# An antibody Fv against an ArsR family regulator

The surface we are covering belongs to a bacterial transcriptional regulator of the ArsR family. It consists of several helical stretches and an exposed loop, with acidic and hydrophobic side chains around the loop and basic ones just beyond it.

Here is the target: MSDVFSALAHPVRREVLRLLRDGPMTAGALADRFDVAKPTMSRHFAALKDAGLIQAERTGNQIRYRLNVSVAEELMALMMDLFKTTGSSKEVPK

And here is our starting antibody Fv: VH: QVQLVQSGAEVKKPGSSVKVSCKASGYDFEDYSIHWVRQAPGQGLEWIGVIIPFDGDTAYNQKFKGRATITADKSTSTAYMELSSLRSEDTAVYYCARESGLYPIGGAPIAVWGQGTLVTVSS VL: QIQLTQSPSSLSASVGDRVTITCSASSSVDRLYWYQQKPGKAPKAWIYKDKPHDSGVPSRFSGSGSGTDYTLTISSLQPEDFATYYCQQDDDDSVTFGGGTKVEIK

Folding the sequences together gives this model.
């Protein structure tokens, strides 16, 4: 989980996650959305993958990336717990 | 304005090392990656590697693995390239260059270049 | 690592001539860039595939090609076009430059 915050701090990495919201994309298609060399993009993908934020799958000669929804949900839960206050609880009776 | 200013020319003996500096200004140093490219006299361009200054992560041309070390100092906005075990074939102008970054989309990946540093390796 | 071979290695042409430079790759390349370098200066980003890098690139420069064969064309050579032109690719997760083509004025 600590690697997640480090990985998210870079603006290119956040934009990669944003692009993946609508479904999986190839490494090439992602790289083409930036004015960044492909070896640099590969280091960004590795950082996101090592943090568990994205998953890679190989289809033929291509690598496709997708969001890791489970990790994103864990992160959101952690952030909500960190900022929770006694008076912020939702009170909706049945 | 975006600028990359490199250290001065160096004369080195075979077997020694050289460390070239690249001082960046006019932008957020951590957010843009720095490449190193060299050009031997009368020859073409040869990529050495790239660094992401934010976390120090690097990728190298396989030819230079084991001899080249690219680093960055965020506190001084300076990138470095060190090349060890120098040979006469390493005589070249060494450039640092910044990627264009997050925006705009579709531009060249290596767009802002330093002035170059001549490294001469001779007995 | 994908190899890029430029042809010719040098050429001499007159102002007004049409100049064509080729870049051949050892395997298929999609991300193909062109740089202009004048003597004593760092390279400048020039063309990405068929599009100029920015508005500073004169319209007489055009790029074309796909797969393994790419060309840079100058439709009417001007005195300021004296330079060396390099192709570059990064599809194999490395940066590879062609050997360059030196354009000289007759």
């Amino acid at each position: 989980m600590s690697d997640v915050f480090s990985a998210l701090a870079h603006p290119v990495r956040r934009e990669v996650l944003r692009l993946l919201r609508d479904g999986p994309m190839t490494a090439g298609a992602l790289a083409d959305r930036f004015d960044v060399a492909k070896p640099t993009m590969s280091r960004h993908f590795a950082a996101l993958k090592d943090a568990g934020l994205i998953q890679a799958e190989r289809t033929g000669n291509q690598i496709r990336y997708r969001l890791n929804v489970s990790v994103a949900e864990e992160l959101m839960a952690l952030m909500m717990d960190l900022f929770k206050t006694t008076g912020s609880s939702k009170e909706v009776p049945k | 304005q975006v600028q990359l200013v490199q250290s001065g020319a160096e004369v080195k003996k075979p077997g020694s090392s050289v460390k070239v500096s690249c001082k960046a200004s006019g932008y957020d140093f951590e957010d843009y990656s720095i490449h190193w490219v060299r050009q031997a006299p009368g020859q073409g361009l040869e990529w050495i590697g790239v660094i992401i200054p934010f976390d120090g992560d690097t990728a190298y041309n396989q030819k230079f693995k084991g001899r080249a070390t690219i680093t960055a100092d965020k506190s001084t906005s300076t990138a470095y390239m060190e090349l060890s075990s120098l040979r006469s074939e390493d005589t070249a102008v060494y450039y640092c260059a910044r990627e264009s970054g997050l925006y705009p989309i579709g531009g060249a990946p290596i767009a802002v270049w330093g002035q170059g540093t001549l490294v001469t390796v001779s007995s | 690592q994908i190899q890029l071979t430029q042809s010719p290695s040098s050429l001499s042409a007159s102002v007004g001539d049409r100049v064509t430079i080729t870049c051949s790759a050892s395997s298929s390349v999609d991300r193909l860039y062109w740089y202009q370098q004048k003597p004593g200066k760092a390279p400048k980003a020039w063309i990405y595939k068929d599009k100029p890098h920015d508005s500073g690139v004169p319209s007489r420069f055009s790029g074309s090609g796909s797969g393994t064969d790419y060309t840079l064309t100058i439709s009417s050579l001007q005195p300021e076009d004296f330079a060396t032109y390099y192709c570059q690719q990064d599809d194999d997760d490395s940066v590879t430059f062609g050997g360059g083509t030196k354009v000289e004025i007759k």

Every structure and binding effect we discuss is computed, and none is measured in a laboratory. Binder residues carry H: or L: for the heavy or light chain, while target residues have no prefix. Numbering runs sequentially along each chain and follows no antibody scheme. We compare each mutant with the template, meaning the best design so far.

## 1. H:F54L and H:I105E

We begin in two heavy-chain loops. H:F54, in CDR-H2, rests against A9 and H10, while H:I105, in CDR-H3, only grazes D35. The pair is worth a look, because it is predicted to impair binding severely.

The mutant has no reliable modelled complex, so we cannot inspect its contacts. A glutamate near D35 might be repelled, but we cannot separate the two mutations here.

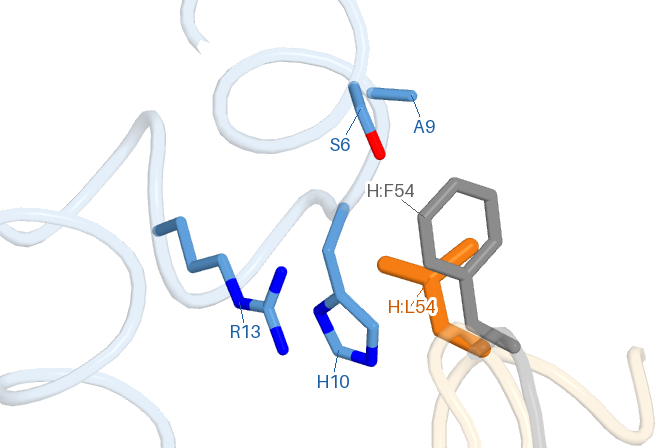
H:F54L is overlaid on the template's pose near A9 and H10, with the old side chain gray, the new one orange and target residues blue. Only one of the repeated predictions is pictured each time, with dashes for its possible hydrogen bonds; the description keeps to bonds found in a majority of the models.

## 2. H:A59S and H:L102Y

H:A59, in CDR-H2, lies against R43, and H:L102, in CDR-H3, meets P11, E15 and F34. Introducing serine and tyrosine here sharply decreases predicted affinity.

No convincing placement emerges. Both mutations add a hydroxyl to a nonpolar contact, and tyrosine adds bulk too, so either could spoil a close fit.

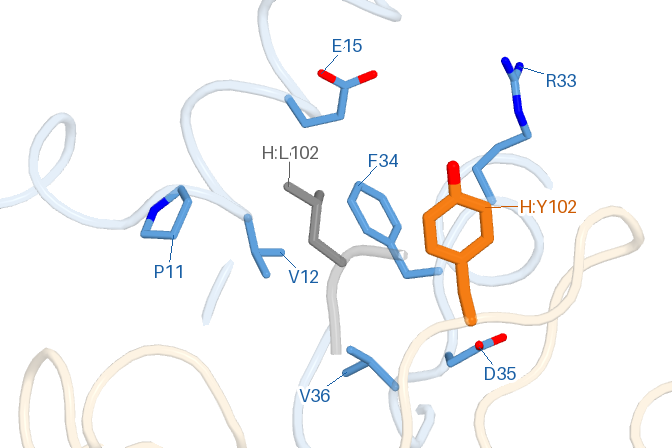
H:L102Y is laid onto the template's pose beside P11, E15 and F34.

## 3. H:I52H and H:G107N

H:I52, in CDR-H2, sits against T40 and H44, and H:G107, in CDR-H3, brushes D35. With histidine and asparagine in their places, we likely have a far poorer binder than the template.

The histidine touches T40 and R43 but leaves H44. The asparagine lies against D35 and hydrogen-bonds to it through its backbone. Elsewhere, H:S33 gains a hydrogen bond to T40, while L:V95 loses P39. The new polar contacts may be poor compensation for the disturbed packing.

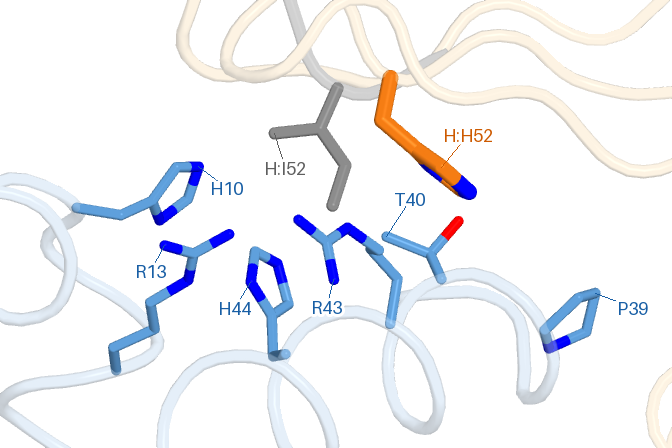
H:I52H is shown with T40, R43 and H44.

## 4. H:I105G and L:R31D

H:I105 hardly reaches D35, whereas L:R31, in CDR-L1, forms a salt bridge with D32 and a hydrogen bond to the V36 backbone. These mutations deserve attention because they are predicted to weaken binding.

The glycine's backbone now bonds to D35. The aspartate finds a salt bridge with K38 but puts negative charge beside D32, and H:P109 loses V36 and A37. Repulsion is a plausible cost, especially with L:D30 already near D32.

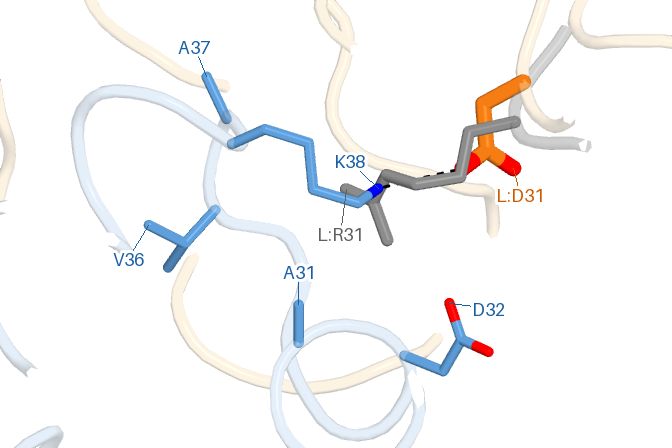
L:R31D is shown with D32, V36 and K38.

## 5. H:V50T and L:V95F

H:V50, in CDR-H2, skims T40, and L:V95, in CDR-L3, leans on P39. Replacing these valines with threonine and phenylalanine greatly lowers the expected affinity.

The binding geometry is uncertain. A phenyl ring may be too large beside P39, though the polar threonine could also contribute.

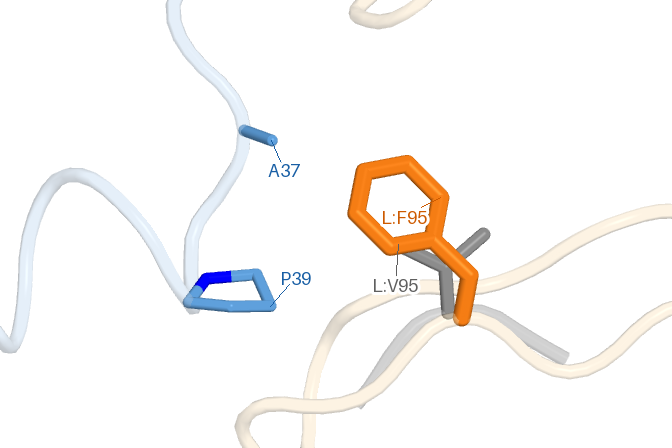
L:V95F is shown beside A37 and P39.

## 6. L:D93N

Now we take a single mutation in CDR-L3, where L:D93 hydrogen-bonds to S42. Asparagine in this position: likely a much weaker binder than the template.

We get no trustworthy pose. Asparagine keeps roughly the same shape but removes the charge, so the acid may matter for attraction to this basic stretch around K38.

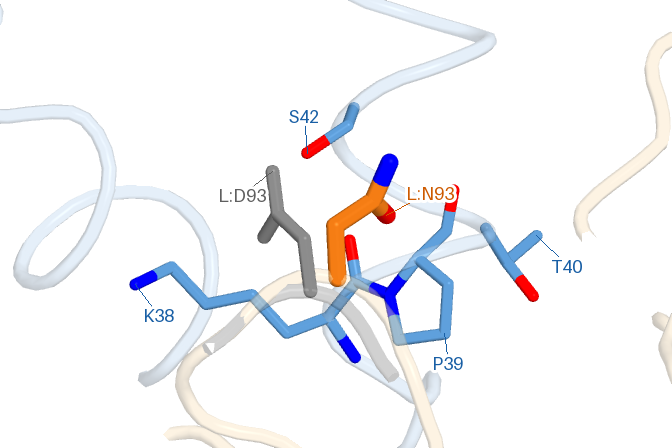
L:D93N is overlaid on the template's pose near K38 and S42.

## 7. H:S33A

H:S33, in CDR-H1, makes only glancing contact with T40. The change to alanine merits a look, because it is predicted to improve binding.

Alanine touches T40 just as lightly, so the contacts don't explain the gain. Perhaps it avoids burying an unpaired hydroxyl. We carry H:S33A forward in the template.

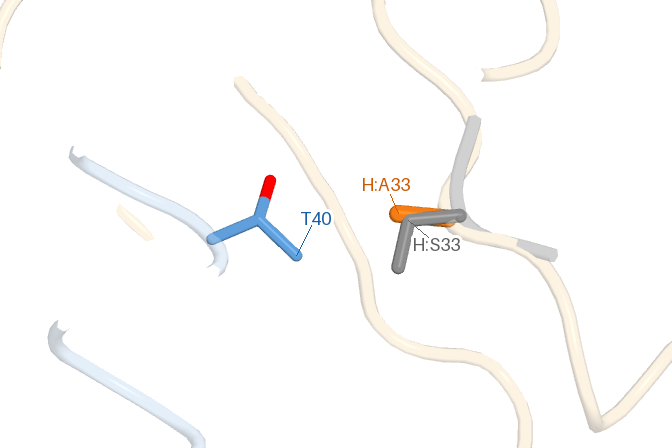
H:S33A is shown next to T40.

## 8. H:G101R and L:D93E

H:G101, in CDR-H3, shares a backbone-to-backbone hydrogen bond with D35, and L:D93 bonds to S42. Introducing arginine and glutamate decreases predicted affinity.

The glutamate keeps the S42 bond and reaches K38. The arginine only grazes D35 and V36 and loses the backbone bond, although H:G106 and H:G107 gain bonds to D35. Glycine may permit a loop shape that arginine disfavors, but the longer acid could share the blame.

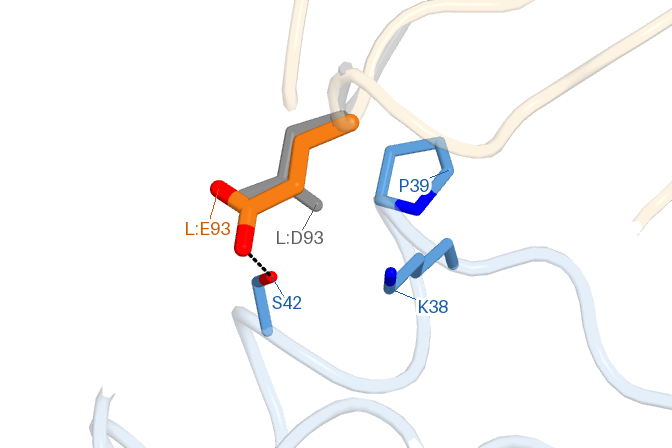
L:D93E is shown with K38, P39 and S42.

## 9. H:Y103F and H:P104R

These are neighbors in CDR-H3, where H:Y103 scarcely meets D35 and H:P104 rests on R33 and F34. With phenylalanine and arginine, we likely have a better binder than the template.

The phenylalanine settles against E15 and F34. The arginine lies along R33, F34 and D35, hydrogen-bonds to the backbones of D32, R33 and F34, and forms a salt bridge with D35. Unlike proline, arginine offers hydrogen-bond donors and positive charge, which seem well suited to this acidic patch. Either mutation may drive the gain, and both join the template.

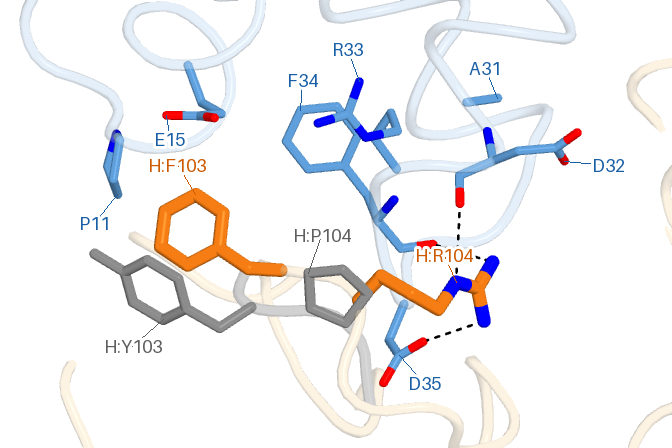
H:P104R and H:Y103F are shown with E15, D32, R33, F34 and D35.

## 10. H:A33L and L:D90N

In the current template, H:A33 sits against T40. L:D90, in CDR-L3, touches K38 and hydrogen-bonds to its backbone. This pair is instructive because it is predicted to damage binding badly.

No dependable complex is modelled. Leucine may crowd T40, or neutralizing the aspartate may weaken attraction to K38.

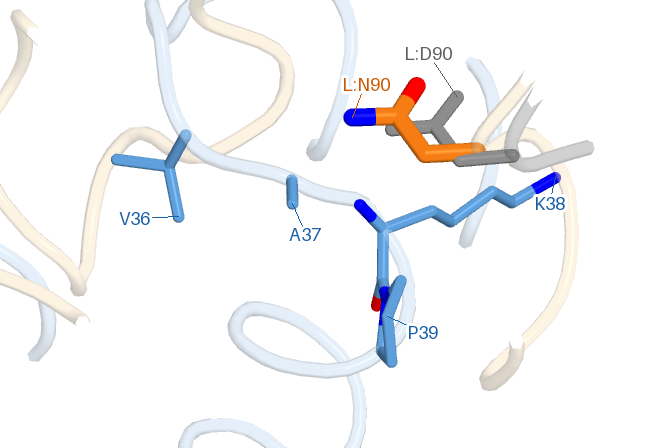
L:D90N is laid onto the template's pose near A37, K38 and P39.

## 11. H:L102I and H:R104P

H:L102 now contacts P11 and V12, while H:R104 holds the stretch from D32 to D35. Introducing isoleucine and restoring proline cuts computed affinity steeply.

The isoleucine keeps both contacts and adds F34. The proline still rests on R33 and F34, but the arginine's hydrogen bonds and salt bridge vanish, as does the bond from H:G106 to D35. That points toward the loss of arginine, although an isoleucine penalty remains possible.

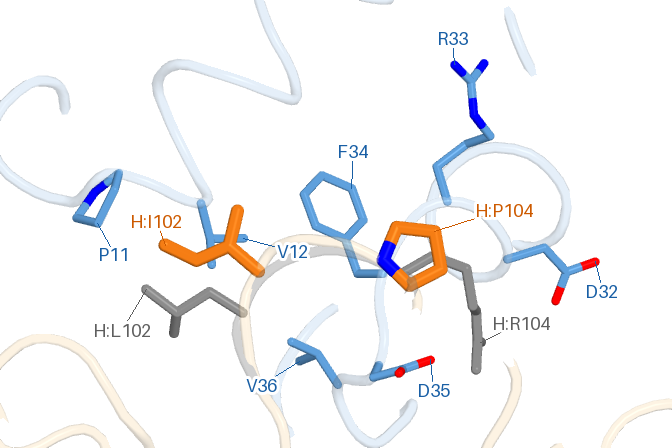
H:R104P and H:L102I are shown with P11, V12 and D32 through D35.

## 12. H:E99Y

H:E99, in CDR-H3, nestles against V36, A37 and T40, hydrogen-bonding to T40 and the A37 backbone. Tyrosine in its place: likely a far poorer binder than the template.

The mutant cannot be placed with confidence. A large ring probably cannot reproduce the carboxylate's hydrogen bonds in the same space.

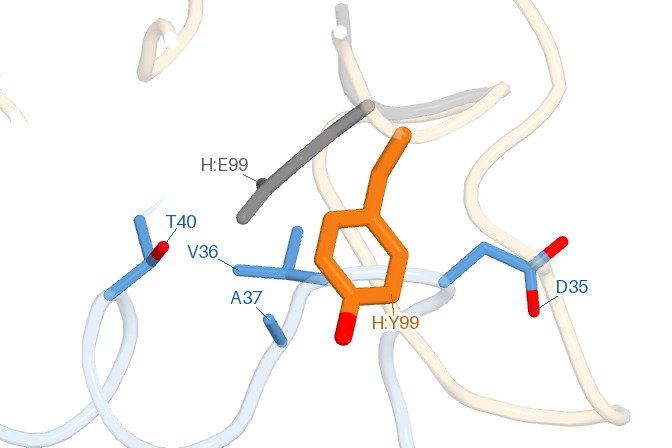
H:E99Y is overlaid on the template's pose beside V36, A37 and T40.

## 13. H:D31Y and L:R31Y

H:D31, in CDR-H1, touches P11 and bonds through its backbone to H10. L:R31 engages D32, K38 and the V36 backbone. The two tyrosines are worth examining, because they leave predicted binding about where it is.

H:Y31 keeps the old contacts and adds packing against H10. L:Y31 simply rests on D32. Nearby, L:D30 trades its proximity to D32 for a salt bridge with K38, L:D91 loses its bond to K38, and the L:D92 backbone replaces L:D93 at S42. Gains and losses may cancel, and we keep the existing template.

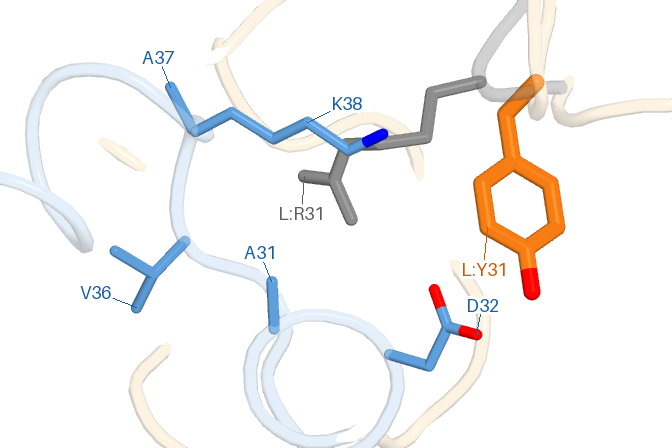
L:R31Y is shown with D32, V36 and K38.

## 14. H:A59T and L:V95I

H:A59 lies against R43, and L:V95 against P39. Introducing these slightly larger side chains reduces modelled affinity.

The isoleucine stays on P39, but the threonine only skims P39 and R43, and H:F54 loses a contact with S6. Extra bulk at either position may nudge the binder out of its fit.

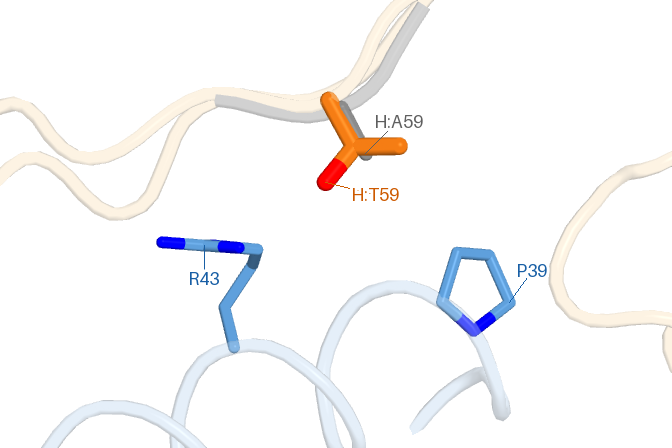
H:A59T is shown with P39 and R43.

## 15. H:F54L and H:I105G

H:F54 covers S6, A9 and H10, and H:I105 now bonds to D35 through its backbone. With leucine and glycine, we likely have a stronger binder than the template.

Leucine keeps A9 and H10, and glycine keeps the D35 bond, so the contacts offer no clear explanation. Glycine might relax the loop. Both mutations appear in earlier losing mutants, with other partners and on another template, which shows why a losing pair need not condemn each member. We carry both forward.

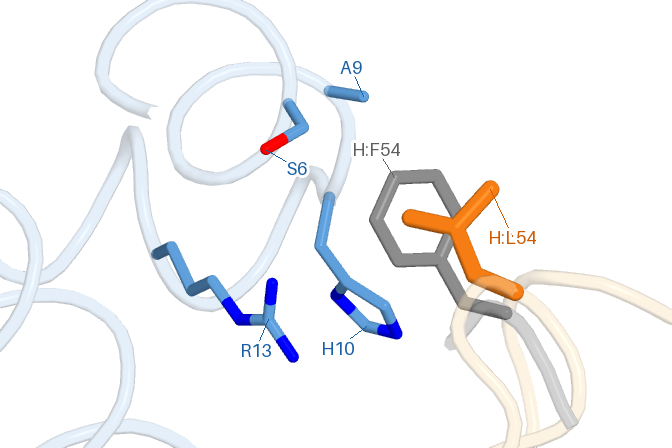
H:F54L is shown with S6, A9, H10 and R13.

## 16. H:R104W

In this template, H:R104 rests on R33 and F34 and hydrogen-bonds to the backbones of D32 and R33. Tryptophan here deserves a look, because it is predicted to impair binding greatly.

No credible pose results. With only one mutation, we can infer that this site prefers arginine's flexible, positively charged side chain to a rigid aromatic one.

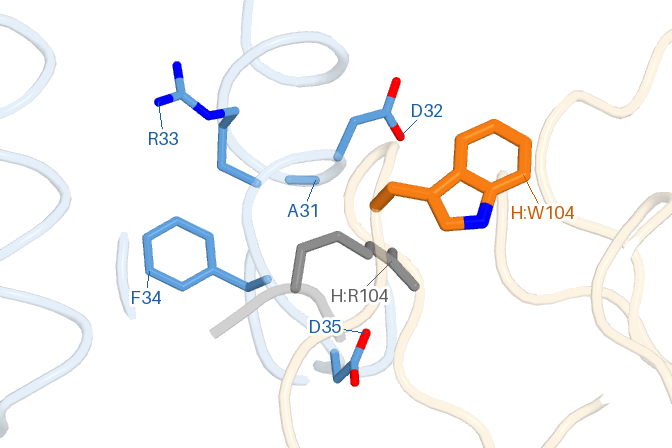
H:R104W is laid onto the template's pose near D32, R33, F34 and D35.

## What this target wants

Our best design is mutant 15, which carries H:S33A, H:F54L, H:Y103F, H:P104R and H:I105G. It is predicted to bind far better than the start, with a confidently modelled interface.

Here is its sequence: VH: QVQLVQSGAEVKKPGSSVKVSCKASGYDFEDYAIHWVRQAPGQGLEWIGVIIPLDGDTAYNQKFKGRATITADKSTSTAYMELSSLRSEDTAVYYCARESGLFRGGGAPIAVWGQGTLVTVSS VL: QIQLTQSPSSLSASVGDRVTITCSASSSVDRLYWYQQKPGKAPKAWIYKDKPHDSGVPSRFSGSGSGTDYTLTISSLQPEDFATYYCQQDDDDSVTFGGGTKVEIK

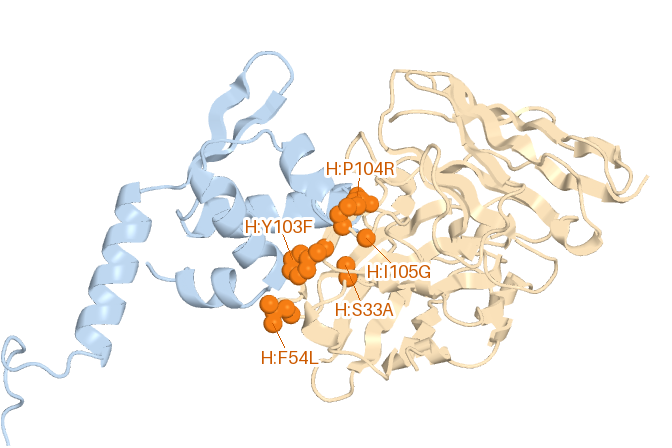
The whole final complex shows the target in pale blue, the binder in pale orange and the side chains that differ from the start as orange spheres.

The predictions favor a CDR-H3 that follows the target's exposed backbone, with glutamate at H:99 bonding to A37 and T40, and arginine at H:104 bonding to D32 and R33. Between them, hydrophobic H:L102 and H:F103 cover P11, V12, E15 and F34, while the backbones of H:G105 and H:G106 meet D35.

They also favor acids facing the basic residues: H:D55 at R13, H:D57 at R43, and L:D90 and L:D93 around K38 and S42. Of these, only L:D93 is tested alone. Around P39 through H44, the preferred side chains are modest and nonpolar, as in H:A33, H:I52, H:A59 and L:V95, and leucine at H:54 suffices for A9 and H10.

The clearest things to avoid are large aromatics at H:99 or H:104 and a neutral amide at L:93. More tentatively, since the evidence comes from paired mutations, the predictions favor keeping new acids away from D32 and D35, and extra bulk away from P39 and T40.